The target is a DUF2325 domain-containing protein from Bacillota, and the sequence used here may represent just one domain of it.

Target sequence: MSVVIIGGHERMERIYKDTGKKHGCKVKVFTKMQGNLMKRIGNPDYIVTFTDVVSHKLLDMTMKISRKKNIPNLRCHNSSLQALENALMEVKSNAKVNSLKKNQI

Starting design, a helical minibinder of 93 residues: HEEGEEDEEAADAALVALLEAAIARRAHSRSMRRELRRILRRIVRLLRRVPSKENRRAYRRVIRDAVRESPNSGRAIYSFLRNVLRSVRGDLQ

Computed backbone of the complex, before any changes:
Amino acid sequence: MSVVIIGGHERMERIYKDTGKKHGCKVKVFTKMQGNLMKRIGNPDYIVTFTDVVSHKLLDMTMKISRKKNIPNLRCHNSSLQALENALMEVKSNAKVNSLKKNQI
Amino acid sequence: HEEGEEDEEAADAALVALLEAAIARRAHSRSMRRELRRILRRIVRLLRRVPSKENRRAYRRVIRDAVRESPNSGRAIYSFLRNVLRSVRGDLQ
């Protein structure tokens, strides 16, 4: 399962990746606006956005990418480690439910 | 062998000692040294209230790495520790 994390502090990036690994997630992190973000984000299964620590530019671009690529985005108003863990558990639960619904059809 | 309070107390003391060594190596102002000590003590105190032992360990690791790897500016270290404090406070909720 691939997850892109948007926002947070650049020095916390390693912890965000390690937390993702703990929950069986392949994680990319973008804490600042970058050129060609659309291509850099790729097509993850889910986006998690820290809205408490994110630039307006990065947030707006992320929302555009999420809509254009139809990638689900979970907004997280708290960028603490426990909040990230809770968000990742929710993301995994949502992806599992969606997979089960597809297989039933 | 890992025991709860005593091992964490030793880990907290190690972070404080690491910061003191970094301060001693650098010509930080008296005010900056005071602020660095103050913010780290506050983080350490609040860490004891973070429910997840694994997250407490992770916060300590990131602080240790930042203090070791950020040799040049007391302000840069302080700015990062303020972000850690915010994150730790969020885990208390």
């Amino acid at each position: 399962m691939s997850v892109v994390i948007i926002g947070g502090h650049e020095r916390m990036e390693r912890i965000y990746k390690d937390t993702g690994k703990k929950h069986g997630c392949k994680v990319k992190v973008f804490t600042k606006m970058q050129g060609n973000l659309m291509k850099r984000i790729g097509n993850p299964d889910y986006i998690v956005t820290f809205t408490d620590v994110v630039s307006h530019k990065l947030l707006d671009m992320t929302m555009k990418i999420s809509r254009k690529k139809n990638i689900p985005n979970l907004r997280c108003h708290n960028s603490s480690l426990q909040a990230l863990e809770n968000a990742l558990m929710e993301v995994k639960s949502n992806a599992k439910v969606n997979s089960l619904k597809k297989n039933q059809i | 062998h890992e025991e709860g309070e005593e091992d964490e107390e030793a880990a907290d003391a190690a972070l404080v000692a690491l910061l003191e060594a970094a301060i001693a190596r650098r010509a930080h102002s008296r005010s900056m040294r005071r602020e660095l000590r103050r913010i780290l003590r506050r983080i350490v105190r609040l860490l004891r209230r973070v429910p997840s032992k694994e997250n407490r360990r992770a916060y300590r690791r990131v602080i240790r790495d930042a203090v070791r790897e950020s040799p040049n500016s007391g302000r840069a270290i302080y700015s990062f520790l303020r972000n850690v404090l915010r994150s730790v406070r969020g885990d208390l909720q």

The site on the target combines hydrophobic M12, I15 and L81 with charged helical residues, including R11, R14, K22 and E85. Its loops supply G8, H9, D52, V53 and the polar stretch from N78 to S80. The binder meets this surface mainly with helices 3 and 4.

All the complexes are computed, and every outcome is a prediction drawn from them rather than a measurement. Each step mutates the incumbent, the best binder so far, and is judged against it.

## Step 1: N55H

N55, on binder helix 3, rests against target L81. With histidine there, the modelled interface improves, and the variant becomes the incumbent. H55 keeps the L81 contact, reaches target Q82 and hydrogen bonds to target E85. The ring probably suits this partly polar patch because it adds surface while still offering a hydrogen bond donor.

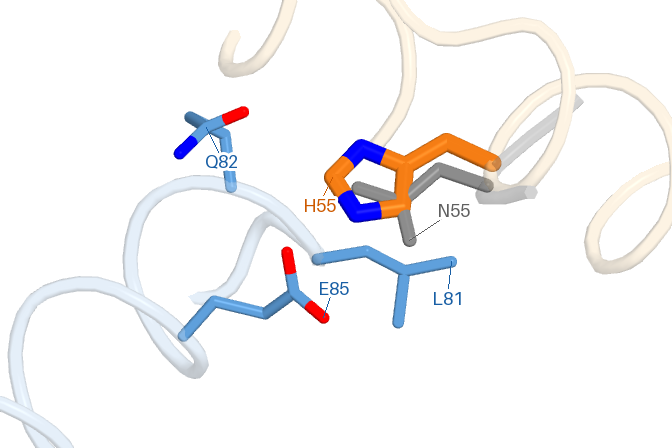
N55H is shown with the old side chain in gray, the new one in orange, and target L81, Q82 and E85 in blue. These views use one predicted model apiece and draw its polar contacts as dashes; the text follows the consensus of the predictions, so the two can differ.

## Step 2: N72I/N83F

Binder loop residue N72 has no stable partner, while N83 on helix 4 lies against target H9. The modelled interface improves, and both mutations are carried forward. I72 only grazes target R11, but F83 settles among target G8, H9, M12 and V53. An aromatic ring covering this partly hydrophobic patch is the likelier source of the gain, although the mutations are not tested separately.

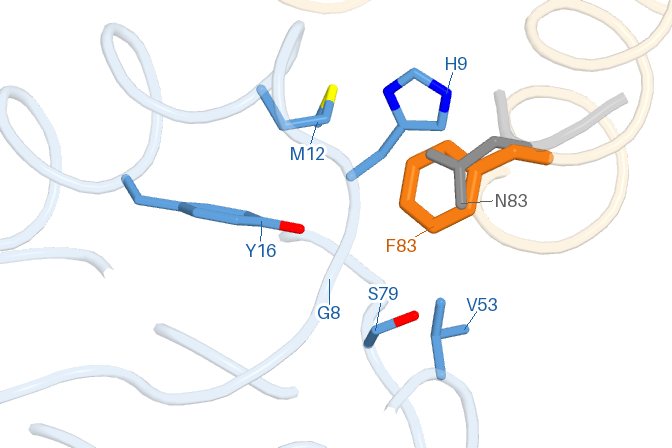
N83F is shown with target G8, H9, M12, Y16, V53 and S79.

## Step 3: M32E

M32 sits on binder helix 2 and makes no lasting contact with the target. Glutamate leaves the modelled interface essentially unchanged, so the incumbent stays. E32 finds no partner either, presumably because it is too far from the site for its charge to matter.

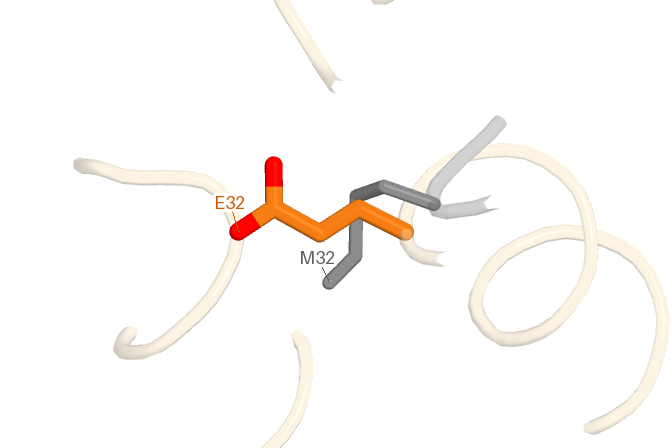
M32E is shown, with no target residue near enough to draw.

## Step 4: R61E/R86Y/S87Y/D91F

R61 on binder helix 3 is unengaged. On helix 4, R86 brushes target D52, S87 skims target S79, S80 and L81, and D91 hydrogen bonds to target S80 while lying against it and Q82. The modelled interface deteriorates sharply, and the set is discarded.

E61 forms a salt bridge with target R14, Y86 meets target V53, and Y87 reaches target M12 and S79. However, F91 keeps only Q82, binder F80 and F83 both lose target M12, and F83 also loses V53. The missing S80 hydrogen bond and crowding by the new rings are both plausible causes.

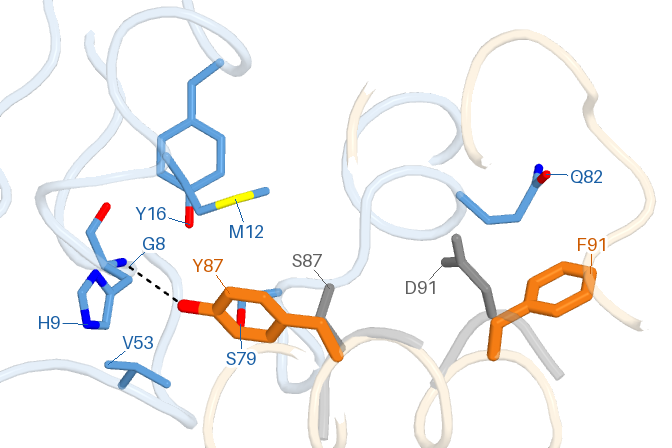
S87Y and D91F are shown with target G8, H9, M12, Y16, V53, S79 and Q82.

## Step 5: I72D/R86N

Binder I72 and R86 make only glancing contact with target R11 and D52, respectively. The modelled interface holds level, and neither mutation is kept. Neither new side chain engages the target. Elsewhere, binder Y59 gains target M12 and binder S87 hydrogen bonds to target S79, while binder D91 stops leaning on target Q82. The original side chains seem to contribute little at this stage.

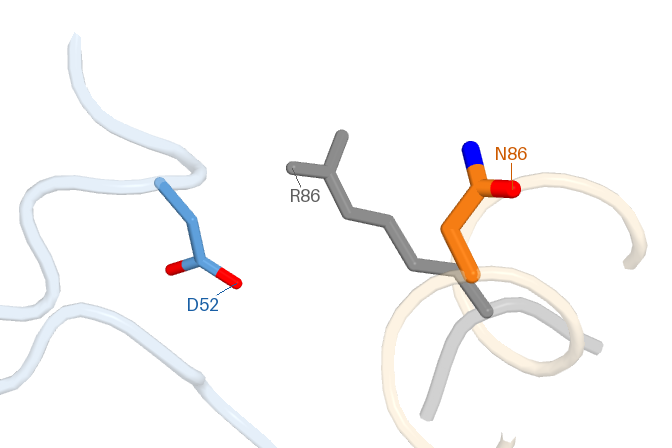
R86N is shown with target D52.

## Step 6: V62Y

V62, on binder helix 3, sits against target M12 and I15. This single mutation makes the modelled interface deteriorate severely, and the incumbent keeps its valine. Y62 retains I15 but loses M12. Most likely the helix passes too close to the target here to accommodate a large ring.

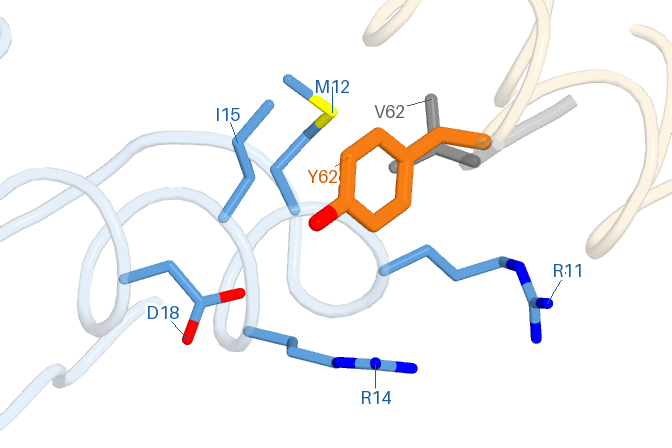
V62Y is shown with target R11, M12, R14, I15 and D18.

## Step 7: L36I/R61A/I72V/F83H

Binder L36, on helix 2, and R61 have no regular partners, I72 grazes target R11, and F83 covers target G8, H9, M12 and V53. There is little change in the modelled interface, and the incumbent stands. I36 and A61 remain unengaged, V72 still grazes R11, and H83 keeps only H9. The contacts do not explain why this smaller footprint costs so little, which is a reason for caution about crediting phenylalanine alone in step 2.

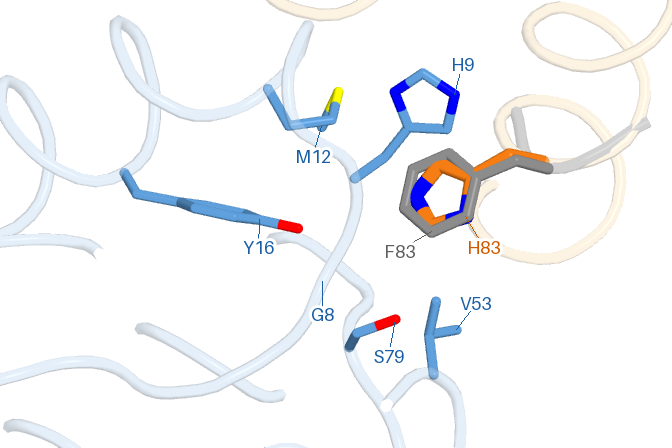
F83H is shown with target G8, H9, M12, Y16, V53 and S79.

## Step 8: A66W/I72D/R86Y/G90Y

A66 on binder helix 3 touches target R11, while binder I72, R86 and G90 lightly brush target R11, D52 and N78, respectively. The modelled interface comes out about even, so nothing is adopted.

W66 stays on R11, D72 disengages, Y86 skims N78, and Y90 on helix 4 lies against target N78 and A83. Meanwhile binder V62 trades target I15 for R11, and binder F80 loses target M12. Gains at the edge may be offset by losses on the hydrophobic patch.

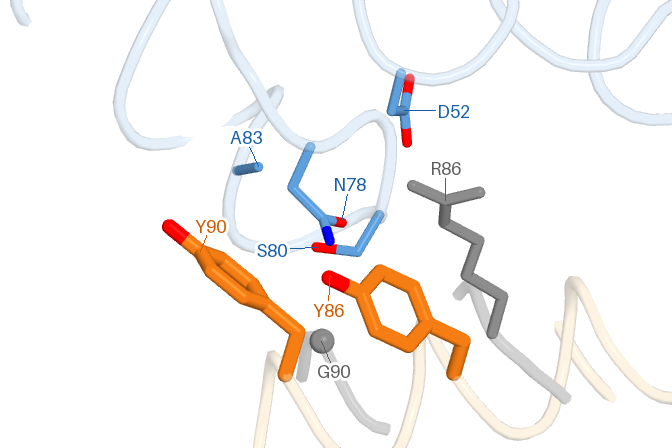
G90Y and R86Y are shown with target D52, N78, S80 and A83.

## Step 9: D65E/I72K

D65 on binder helix 3 pairs with target R14 in the starting model but has no firm partner in the incumbent, and binder I72 just reaches target R11. The modelled interface neither improves nor deteriorates appreciably, and the pair is dropped. E65 makes marginal contact with R11, while K72 makes none that lasts. Neither charge forms a salt bridge, which may be why so little changes.

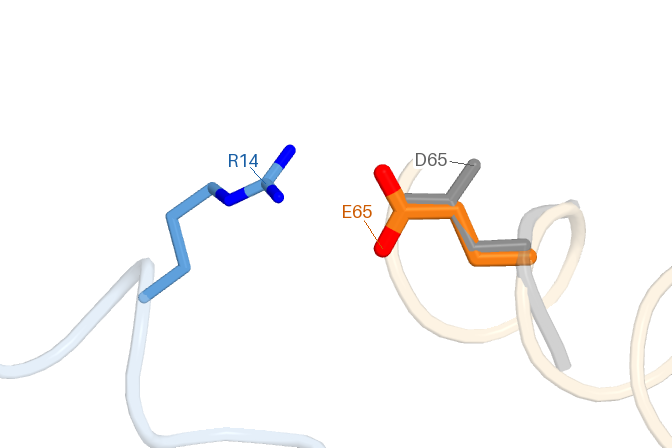
D65E is shown with target R14.

## Step 10: E54Y/H55M/R86H/D91L

E54 on binder helix 3 forms a salt bridge with target K22, though it lies near the like charge of target E85. Binder H55 contacts target L81, Q82 and E85, hydrogen bonding to the last. Binder R86 brushes target D52, and D91 sits against target S80 and Q82, hydrogen bonding to S80. Here the modelled interface deteriorates greatly, leaving the incumbent in place.

Y54 and H86 find hydrogen bonds to target T19 and D52, respectively, and binder Y59 gains target M12. M55 and L91 preserve the packing of their predecessors, but the bonds to E85 and S80 disappear along with the K22 salt bridge. This suggests that nonpolar contact cannot replace the polar pairing here, though no single loss can be blamed.

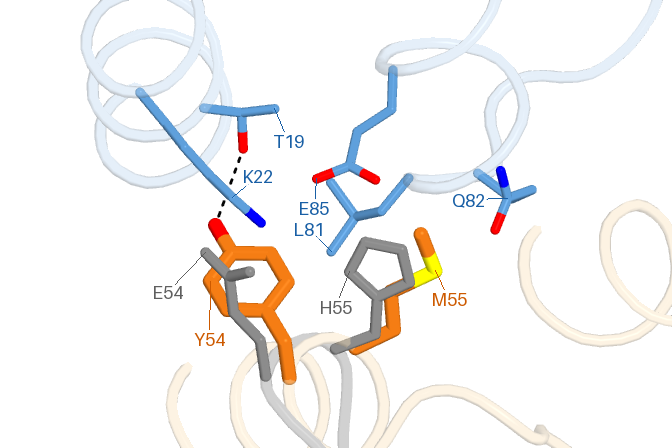
H55M and E54Y are shown with target T19, K22, L81, Q82 and E85.

## Step 11: L19V/V62G/E69D/P71D

Binder L19, on helix 1, and loop residue P71 do not engage the target. V62 rests on target M12 and I15, and binder loop residue E69 forms a salt bridge with target R11. The modelled interface improves, and all four mutations enter the incumbent.

G62 is left with a faint contact to I15, while D69 keeps the salt bridge and now also lies against R11. V19 and D71 have no partners. Elsewhere, binder Y59, R61 and I72 settle onto target M12, R14 and R11, respectively. Smaller residues at 62 and 69 may let the binder sit closer, which would fit the poor result for V62Y, but the individual effects are not separated.

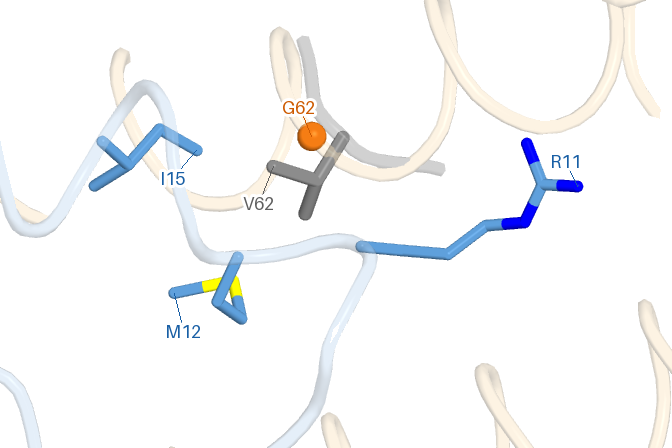
V62G is shown with target R11, M12 and I15.

## Step 12: E54T

Binder E54 lies against target K22 and pairs with its charge, still close to target E85. With threonine the modelled interface is much the same, and glutamate stays. T54 scarcely reaches K22, and a hydrogen bond from binder S79 to target H9 also goes. Losing the attraction to K22 may be balanced by relief of the repulsion from E85.

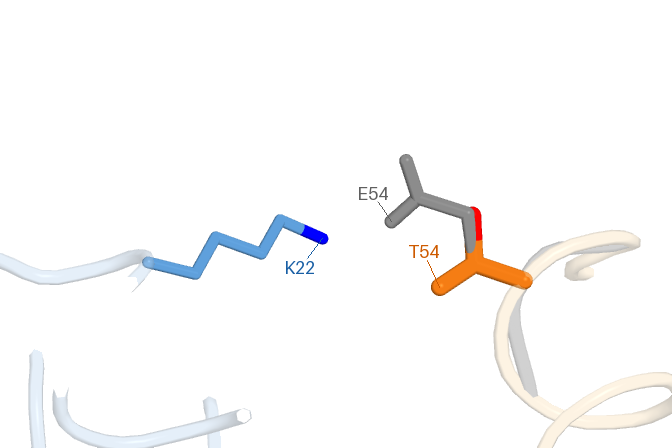
E54T is shown with target K22.

## Step 13: R61K/A66G/I72V/F83W

Binder R61 now lies against the like-charged target R14 and forms a salt bridge with target D18. Binder A66 brushes target R11, I72 rests on it, and F83 spans target G8, H9, M12, V53 and S79. The modelled interface deteriorates, so the set is rejected.

K61 moves to target I15, G66 hydrogen bonds to R11 through its backbone, and V72 keeps R11. W83 hydrogen bonds to target S79 but gives up G8 and V53. Along helix 4, binder S79, S87 and G90 lose their hydrogen bonds to the target, although S87 gains contact with target S80. The larger ring may displace that helix, and losing the D18 salt bridge could also contribute.

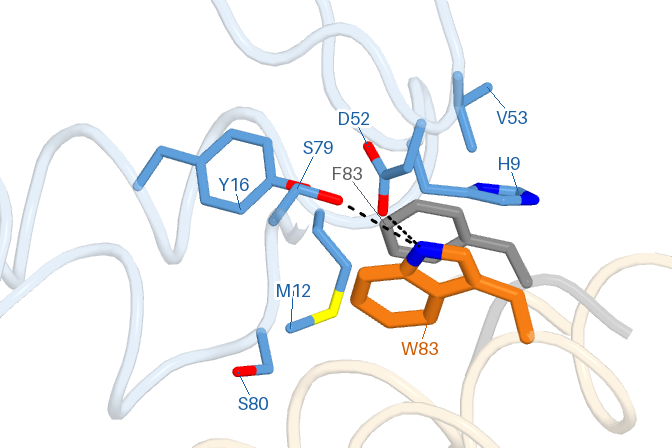
F83W is shown with target H9, M12, Y16, D52, V53, S79 and S80.

## Step 14: F83Y

This mutation adds a hydroxyl to the binder ring that spans target G8, H9, M12, V53 and S79. The modelled interface holds steady, and the incumbent retains phenylalanine. Y83 keeps H9, M12 and V53 and hydrogen bonds to target Y16 and S79, including the latter's backbone. However, binder S79 and S87 lose their hydrogen bonds, and binder R61 no longer rests on target R14. The hydroxyl appears to exchange one set of polar contacts for another.

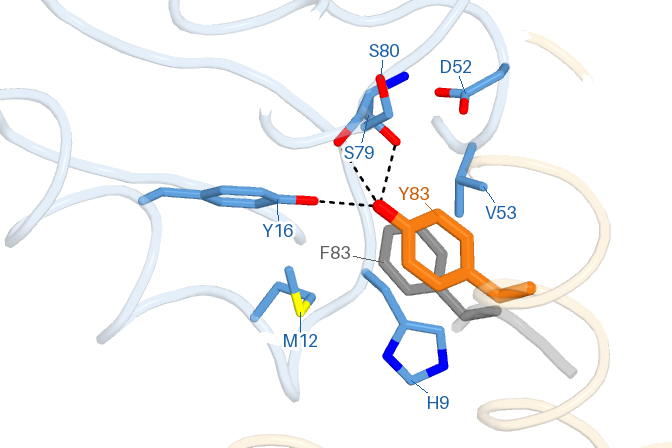
F83Y is shown with target H9, M12, Y16, D52, V53, S79 and S80.

## Step 15: D69E/R86T

Binder D69 lies against target R11 in a salt bridge, and R86 skims target D52, V53 and S79. No real shift in the modelled interface follows, and neither mutation is retained. E69 engages R11 just as aspartate does, and T86 has no partner. Binder A58 gains target I15, while binder S79 loses its bond to target H9. Either acid seems adequate at 69, making E69D a less likely explanation for step 11.

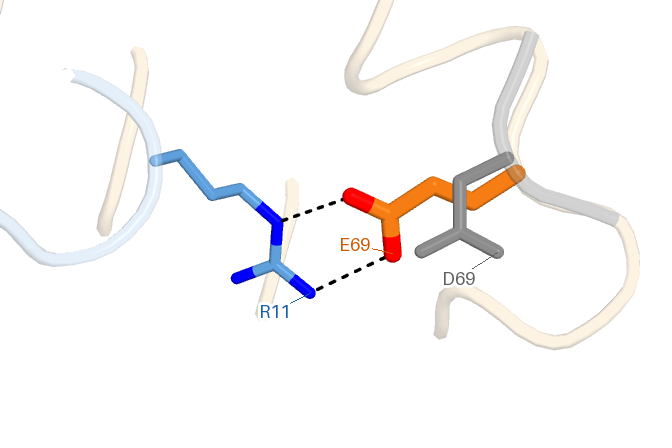
D69E is shown with target R11.

## Step 16: H55L/S79Y

Binder H55 lies against target L81, Q82 and E85, now without its earlier hydrogen bond, and binder S79 on helix 4 hydrogen bonds to target H9. The pair makes the modelled interface deteriorate and is set aside. L55 keeps the same neighbours, but Y79 loses hold of the target. Binder D91 also loses its bond to the backbone of target L81, while binder R61 gains target I15. The lost hydrogen bonds offer a likely explanation, though either mutation could be responsible.

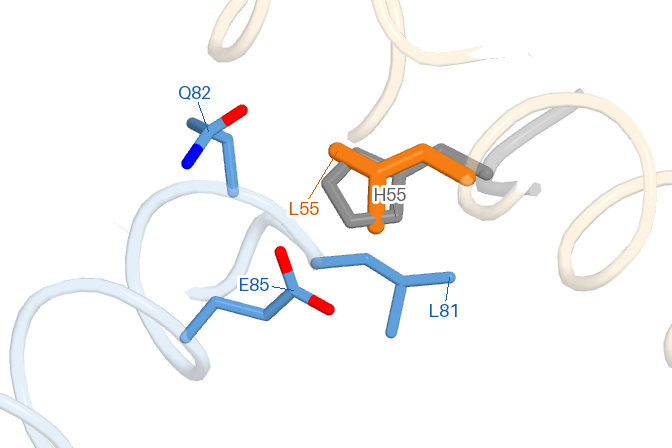
H55L is shown with target L81, Q82 and E85.

## Step 17: Y59D/A66R/F83W/D91S

Y59 on binder helix 3 contacts target M12 and L81 and hydrogen bonds to the L81 backbone. Binder A66 grazes target R11, F83 occupies the patch around target H9 and M12, and D91 hydrogen bonds to target S80 and the backbone of L81 and Q82. The modelled interface deteriorates drastically, and the incumbent is retained.

The variant cannot be placed reliably on the target, so its contacts are unknown. Changing Y59, F83 and D91 together probably disturbs too much of what positions the binder.

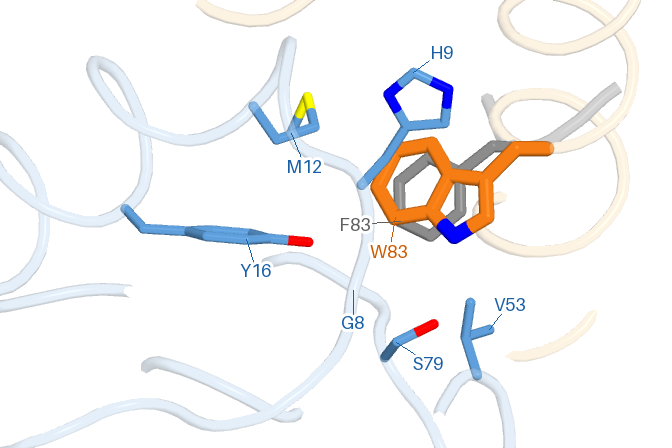
F83W is shown with target G8, H9, M12, Y16, V53 and S79, with the variant laid onto the earlier design's pose.

## The best design and what the target favors

The best design is the incumbent from step 11, carrying L19V/N55H/V62G/E69D/P71D/N72I/N83F. Its modelled interface is far better than that of the starting design and is predicted with confidence.

Final sequence: HEEGEEDEEAADAALVALVEAAIARRAHSRSMRRELRRILRRIVRLLRRVPSKEHRRAYRRGIRDAVRDSDISGRAIYSFLRFVLRSVRGDLQ

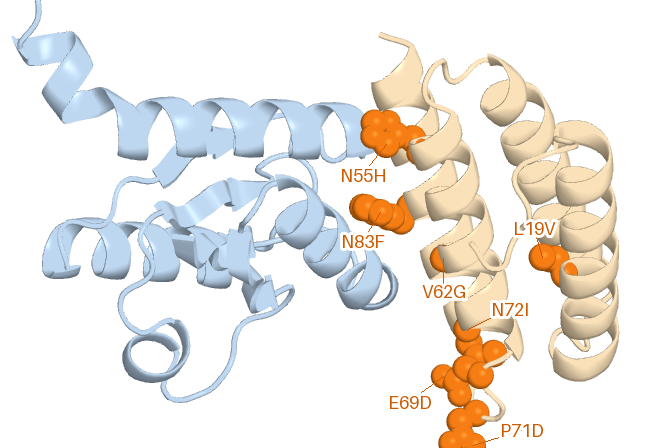
The whole final complex is shown with the target in pale blue, the binder in pale orange, and side chains that differ from the start as orange spheres.

The predictions favor aromatic cover for the target surface formed by H9, M12 and L81, supplied by binder Y59, F80 and F83. At binder position 83, tyrosine does about as well as phenylalanine, and histidine is tolerated in one combination, whereas both variants containing tryptophan fare worse. Position 62 appears to need a small residue, and tyrosine there is the clearest single thing to avoid.

Around this core, the models favor polar partners. Binder D91 hydrogen bonds to target S80 and the neighbouring backbone, and every variant replacing it deteriorates greatly, though always with other mutations present. Histidine at binder position 55 suits target L81, Q82 and E85, serine at 79 pairs with target H9, and either acid at 69 complements target R11. Binder R61 adds a salt bridge to target D18, while the one from E54 to target K22 seems dispensable.

Binder positions 32 and 86 appear to matter little, and 72 tolerates several kinds of side chain. Overall, the predictions favor keeping the aromatic core and its surrounding hydrogen bonds intact, and avoiding bulky or hydrophobic substitutions that come at their expense.